# Nanobody substitutions at a Xanthomonas lectin interface

The starting design was a nanobody (VHH) modelled against the strands and adjoining loops of a Xanthomonas lectin. Structures and effects on binding were all predicted computationally, and none was measured.

Target, possibly one domain of the lectin: MTNNAMGQLLDAAAHTGAAGVRVVAGVVGADGAVRNGAGYAVAHVSTGHYLVSFQPPFQALDGVSVTQIYPGDGSTCDNAVIIRLDAGQVLLKTGDGGGNQSDRDFSFVAIGQGGALA

Starting binder: QVQLQESGGGLVQAGGSLRLSCTTSGFTGPPVLVSWFRQAPGEEREFVGAIDLELDFLYYADSVKGRFTISRDNAKNTFYLQMNSLKTEDTAVYYCAASVPSRGRGVYRFYWGQGTQVTVSS

Predicted complex (target, then binder):
């Protein structure tokens, strides 16, 4: 691969995800409903507890960012934290300004490599 | 070497039941999550359910709630997907997957099995 060809490949991957870079992004309602985005499912098991499962799982997950969406009566102390993450899932919890588990709308961005495993 | 092996797939009539098994071996530590996914022809792999061994949670996709149950054996190296009240739309290849801590790393590893075919006829 020449230097020019490598640069073109990296640009295409960043723009389209075609060379193995993949983005999954979404907005999830407090009830666990998928509001925006595709390529994932959500399980809302208990108050403030969500499992986001990628469809398909990533080949390799590089990172995930999760932010709660202001519910109208929250504060800047409201927070979402990632409990565990891997190429298949992100387990997270959401809470109110007092640190209590609470159902919240949230937005996320996941970036990694590839799609289906094997 | 890490292995997951699904078994128990087959042909079953709508309304029937089937039990899938996932046997795990070669892991250096126990998995924290064992998941089931399925892939129908022409579709992406979709989440079915999972057993969280750290937090003792069970997760199910809405499409299977009340019909599918995940469990593990006493030896803790085999996981089951009990599928009841099967529908033709449940036809798919079913995969188990495991999330395990990696040695010396903060990031979990994710492993798949080879899959087992489930076909539900009307």

Numbering is sequential along each chain. The binder's CDR2 formed salt bridges from Asp52 and Glu54 to target Arg84, while its Phe57 and Tyr59 covered a patch around target Val45. In CDR1, Ser35 hydrogen-bonded to target Gln89, and in CDR3, Ser99 did so to target Asp86. The framework met target Leu51, Ser53 and the loop from Gln55 to Pro57. Each variant was built on and compared with the reference, the best design so far.

## 1. L55I/F57H

L55I/F57H ranked far worse than the starting design, with no reliable pose. In CDR2, Leu55 had grazed target His49, Ile83 and Leu91, and Phe57 had rested on Val45 and His49. Polar histidine may have suited the valine poorly, though isoleucine's branching could also have mattered.

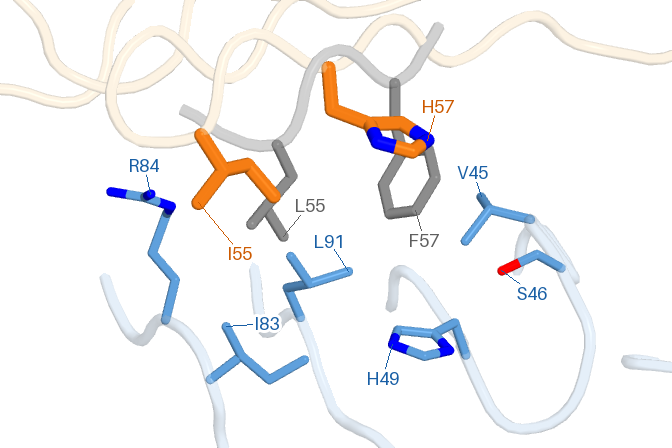
L55I/F57H near target Val45, His49, Ile83 and Leu91, with old side chains gray, new ones orange and target residues blue. Here and below, any dashes link polar atoms that lie close in one sampled model; only those that persist from model to model count as bonds in the text.

## 2. D52T/F57Y

D52T/F57Y was expected to reduce affinity sharply. No convincing complex emerged. Threonine removed a CDR2 charge paired with target Arg84, and tyrosine added a hydroxyl to the ring that had met target Val45. Either could have been responsible.

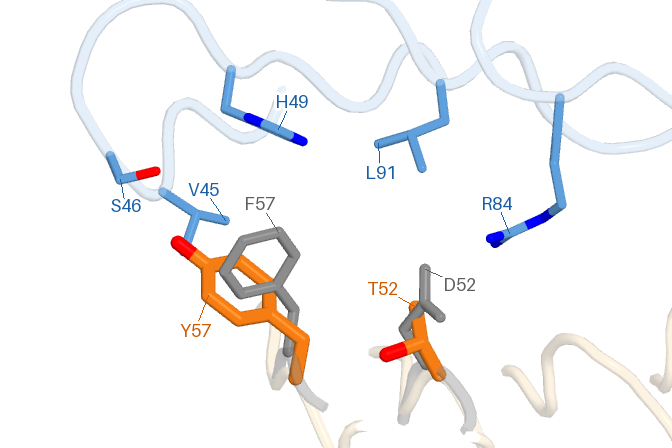
D52T/F57Y overlaid on the reference pose, near target Val45, His49 and Arg84.

## 3. V32L/F57N

The V32L/F57N variant ranked much worse and could not be placed confidently. Val32 in CDR1 had leaned on target Arg84. Leucine may have crowded that spot, or asparagine at binder position 57 may have covered target Val45 poorly.

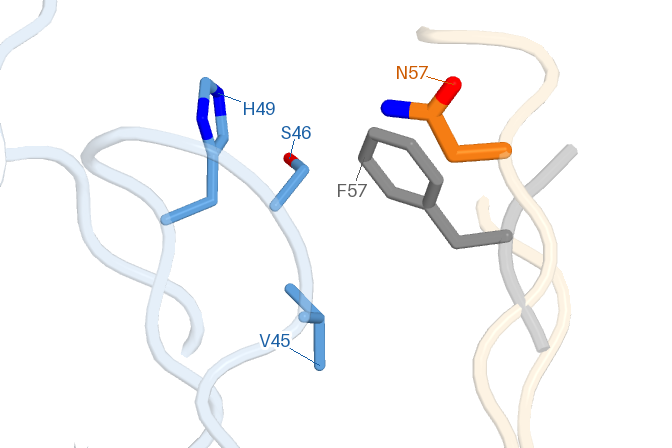
F57N beside target Val45, Ser46 and His49.

## 4. S35Y/F57S

A large reduction in affinity was expected for S35Y/F57S, whose pose was uncertain. Bulky tyrosine replaced the CDR1 serine bonded to target Gln89, while serine replaced the ring against target Val45. Crowding and lost packing were both plausible.

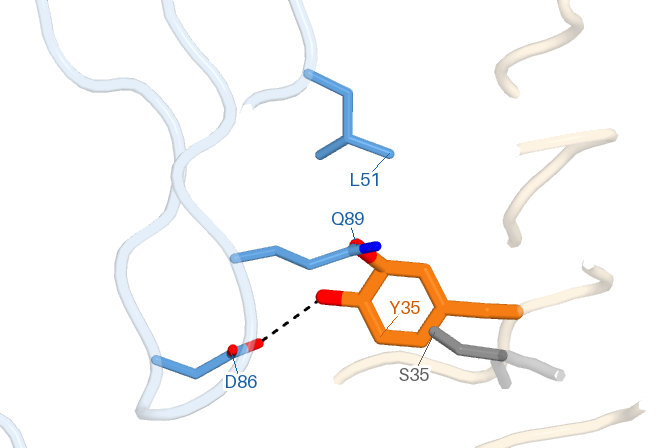
S35Y among target Leu51, Asp86 and Gln89.

## 5. L33P/F110Y

L33P/F110Y ranked far worse, without a dependable pose. Leu33 in CDR1 had contacted target Gln89, and Phe110 in CDR3 had lain across target Pro57, Asp86 and Gly88. Proline might have distorted the backbone, or the tyrosine hydroxyl might have lacked room.

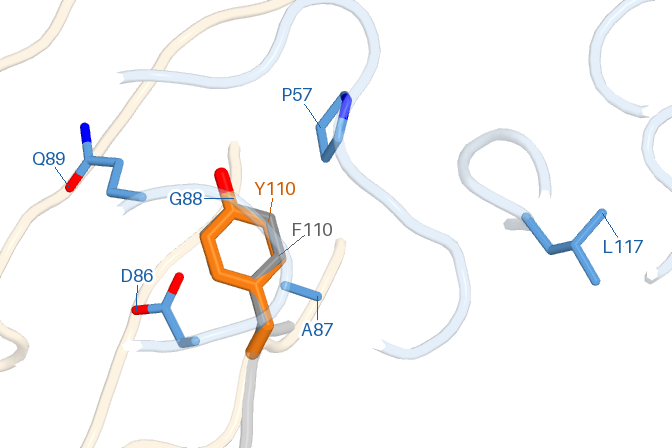
F110Y near target Pro57, Asp86 and Gly88.

## 6. E54D/F110H

E54D/F110H was expected to reduce affinity greatly, and its placement was unresolved. Aspartate kept the CDR2 charge but shortened its reach toward target Arg84, while histidine made binder position 110 more polar. Their effects could not be separated.

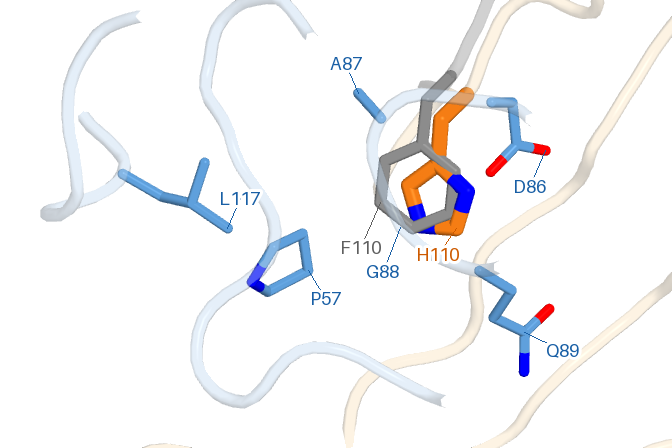
F110H beside target Pro57, Asp86 and Gly88.

## 7. F57P/F110Y

With F57P/F110Y, the design ranked much worse and gave no credible complex. Proline removed the ring that had met target Val45 and His49 and may have strained CDR2. F110Y had now appeared in two poor variants, but never alone.

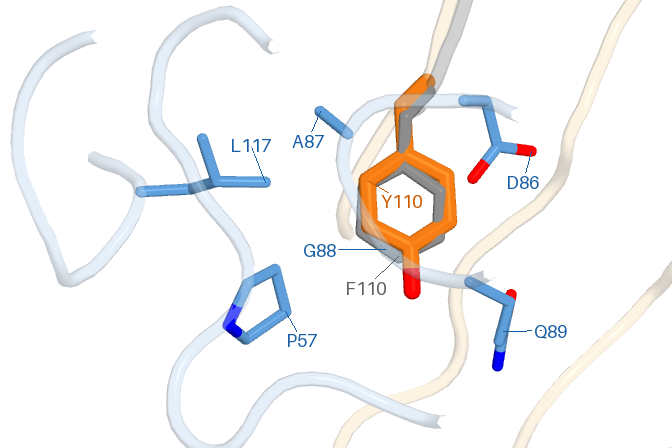
F110Y superimposed on the reference pose, near target Pro57, Asp86 and Gly88.

## 8. F57L/F110L

F57L/F110L was expected to enhance affinity and became the reference. Binder Leu57 kept target Val45 but released His49, while binder Leu110 kept target Asp86 but released Pro57 and Gly88. Framework Phe37, Glu44 and Arg45 gained contacts with target Gln89, Thr16 and Pro57, respectively. Smaller side chains that remained hydrophobic may have let the framework settle closer, although neither substitution was tested alone.

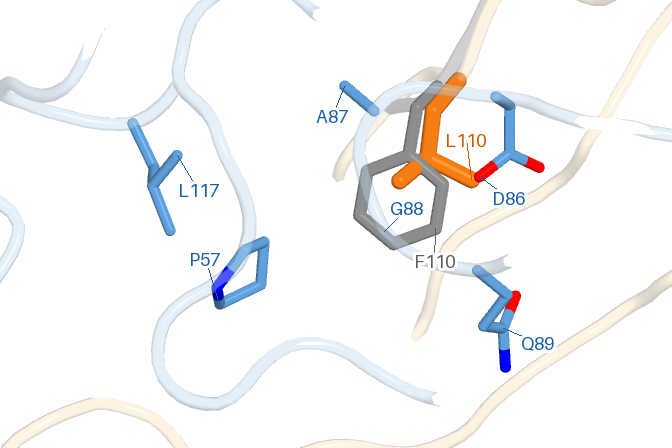
F110L near target Pro57, Asp86 and Gly88.

## 9. L110M

L110M ranked worse than the new reference. Methionine retained the CDR3 contact with target Asp86 and added Gly88, so touching more of the target did not ensure improvement. Leucine's compact, less flexible shape may have fitted this loop better.

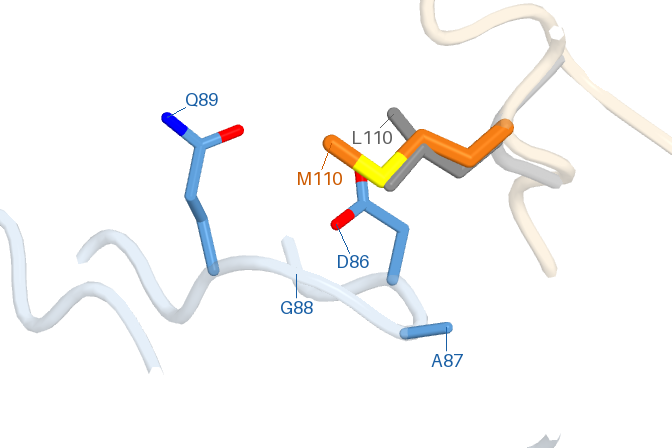
L110M against target Asp86 and Gly88.

## 10. S35H/L110H

S35H/L110H ranked far worse, with no trustworthy pose. Histidines replaced both the small hydrogen-bond partner of target Gln89 and the leucine against target Asp86. Bulk at the first site or polarity at the second could have interfered.

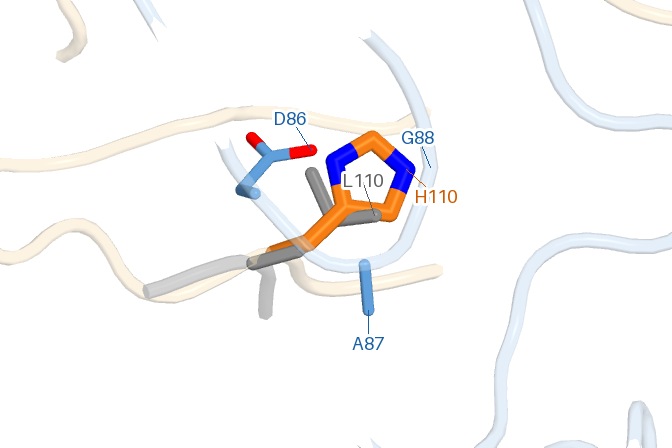
L110H beside target Asp86, Ala87 and Gly88.

## 11. V107M

V107M was expected to leave affinity about unchanged and was not kept. Valine and methionine at this CDR3 position both only brushed target Leu85, suggesting that the extra length found little to grip.

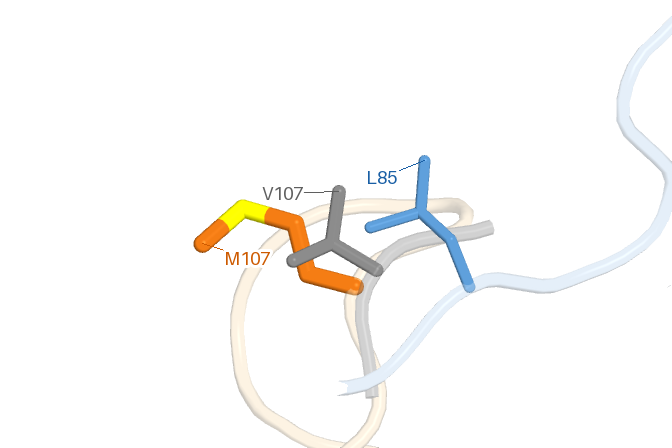
V107M next to target Leu85.

## 12. L33M/R109K

L33M/R109K ranked better, and both substitutions were carried forward. In the reference, CDR1 Leu33 had only skimmed target Gln89, whereas Met33 packed against target Leu51. Neither arginine nor lysine at CDR3 position 109 held a steady contact, and binder Glu44 lost target Thr16. Methionine's reach to a hydrophobic partner seemed the likelier cause, but it was not isolated.

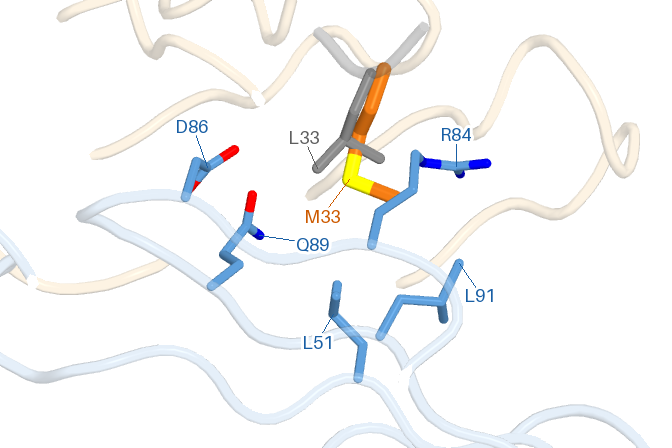
L33M among target Leu51, Gln89 and Leu91.

## 13. D52Q/L55T

For D52Q/L55T, the expected reduction in affinity was large. Binder Gln52 touched target Leu91 instead of forming a salt bridge with Arg84, and binder Thr55 lost even leucine's light contacts. Binder Tyr59 also reached target Leu91, but the new packing apparently could not offset the lost charge pair or hydrophobic cover.

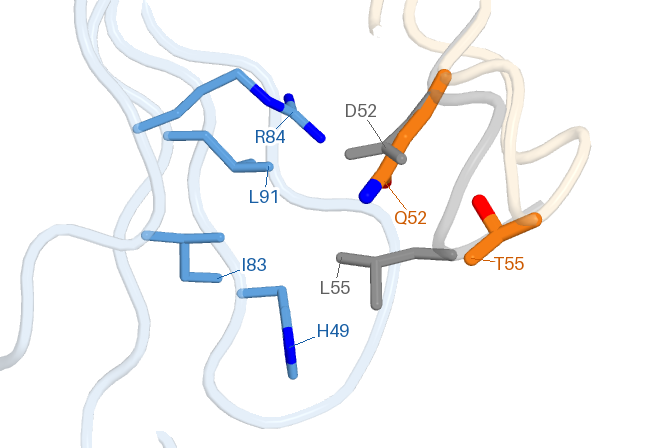
D52Q/L55T near target His49, Ile83, Arg84 and Leu91.

## 14. Y59E

Y59E ranked much worse. The CDR2 glutamate still met target Ala43, Val45 and Leu51, and binder Leu55 gained target Leu91. However, framework Phe37 lost target Gln89, and framework Phe47 lost both target Leu51 and its backbone hydrogen bond to Gln55. A charge on this nonpolar patch was probably costly and may have unsettled the neighbouring framework.

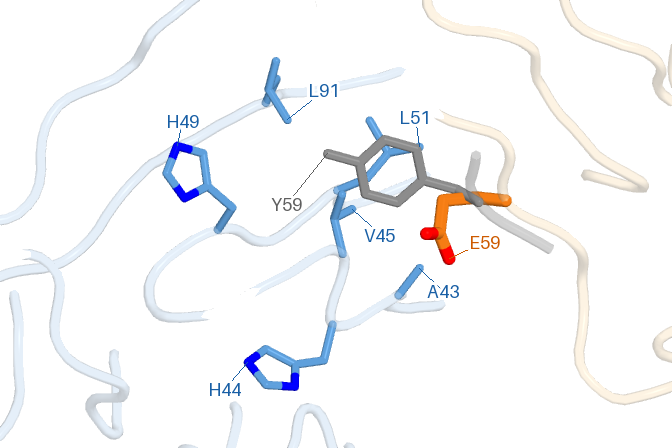
Y59E against target Ala43, Val45 and Leu51.

## 15. L55F

L55F was expected to enhance affinity and entered the reference. Where the CDR2 leucine had merely grazed target His49, Ile83 and Leu91, phenylalanine packed against them. Framework Trp112 also regained target Leu117. The larger ring probably filled a mostly hydrophobic space that leucine had left open.

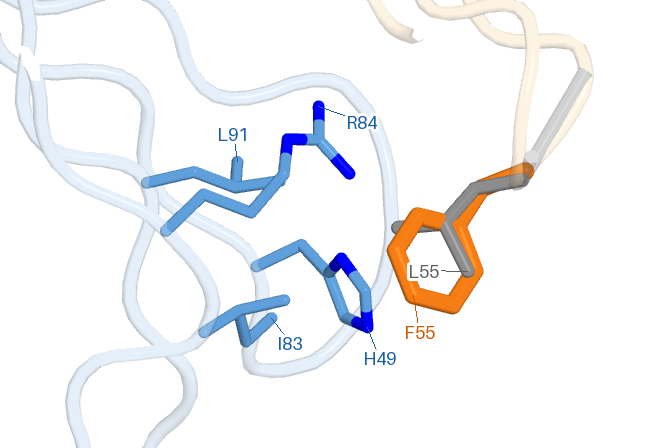
L55F beside target His49, Ile83 and Leu91.

## 16. M33N/S35Q

M33N/S35Q ranked far worse. Binder Gln35 hydrogen-bonded to target Asp86 and Gln89, but binder Asn33 gave up target Leu51 for glancing contacts. Framework Phe37 and Arg45 lost their packing against target Gln89 and Pro57, and the backbone bond to target Gln55 disappeared. The added hydrogen bonding seemingly did not repay these losses.

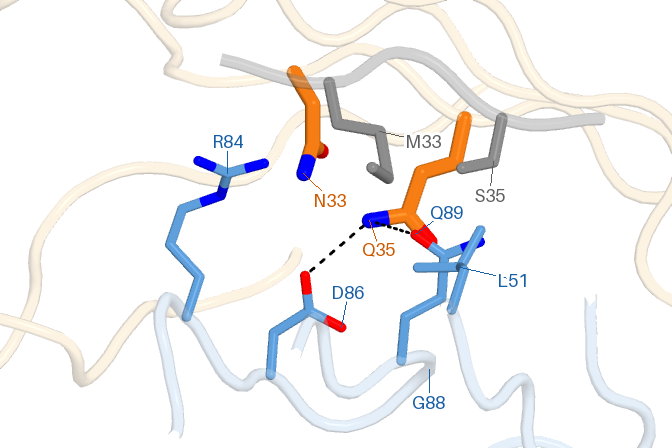
M33N/S35Q among target Leu51, Asp86 and Gln89.

## 17. M33E/Y59T

M33E/Y59T was expected to reduce affinity substantially, and no pose was convincing. Both original side chains had touched target Leu51. Introducing a charge and removing an aromatic ring may each have spoiled coverage of that hydrophobic patch.

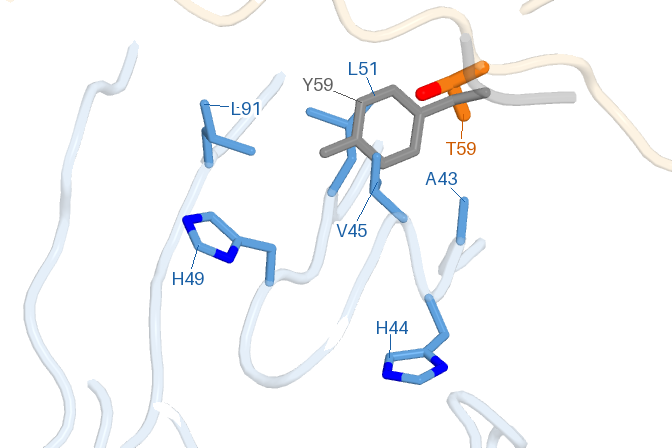
Y59T near target Ala43, Val45 and Leu51.

## 18. D52F

D52F ranked far worse and could not be positioned reliably. Phenylalanine could not replace the CDR2 salt bridge to target Arg84. Together with the threonine and glutamine variants, this suggested a need for the charge, though ring bulk may also have contributed.

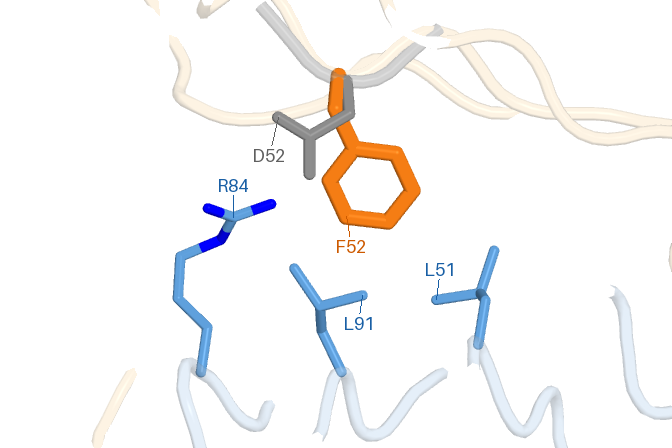
D52F overlaid on the reference pose, near target Leu51, Arg84 and Leu91.

## The final design and what the predictions favored

The best design carried L33M/L55F/F57L/R109K/F110L. It ranked far better than the start and had a confidently predicted interface, including backbone hydrogen bonds from CDR3 Gly106 and Tyr108 to target Leu85.

Final binder: QVQLQESGGGLVQAGGSLRLSCTTSGFTGPPVMVSWFRQAPGEEREFVGAIDLEFDLLYYADSVKGRFTISRDNAKNTFYLQMNSLKTEDTAVYYCAASVPSRGRGVYKLYWGQGTQVTVSS

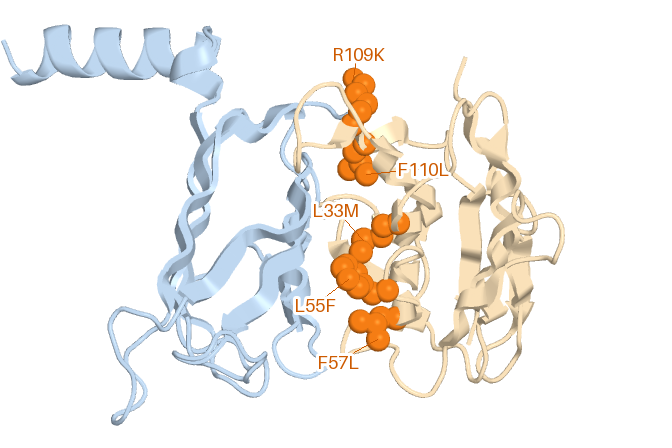
The final complex, with the target pale blue, the binder pale orange and substituted side chains as orange spheres.

The predictions favored hydrophobic cover over the target's strands. Single substitutions supported an aromatic ring at binder position 55, against target His49, Ile83 and Leu91, and tyrosine at binder position 59, over target Ala43, Val45 and Leu51. Binder Met33 on target Leu51 and binder Leu57 on target Val45 were supported only through paired substitutions. Against target Asp86, binder position 110 did best with a compact leucine.

The favored designs also kept acidic Asp52 and Glu54 facing target Arg84, small Ser35 bonded to target Gln89, and a framework seated against the target's Gln55 to Pro57 loop. The predictions argued most directly against replacing binder Asp52 with a neutral side chain or putting an acid at position 59. Bulk at binder position 35 and polar residues at 33, 57 or 110 also accompanied large losses, though always alongside another substitution.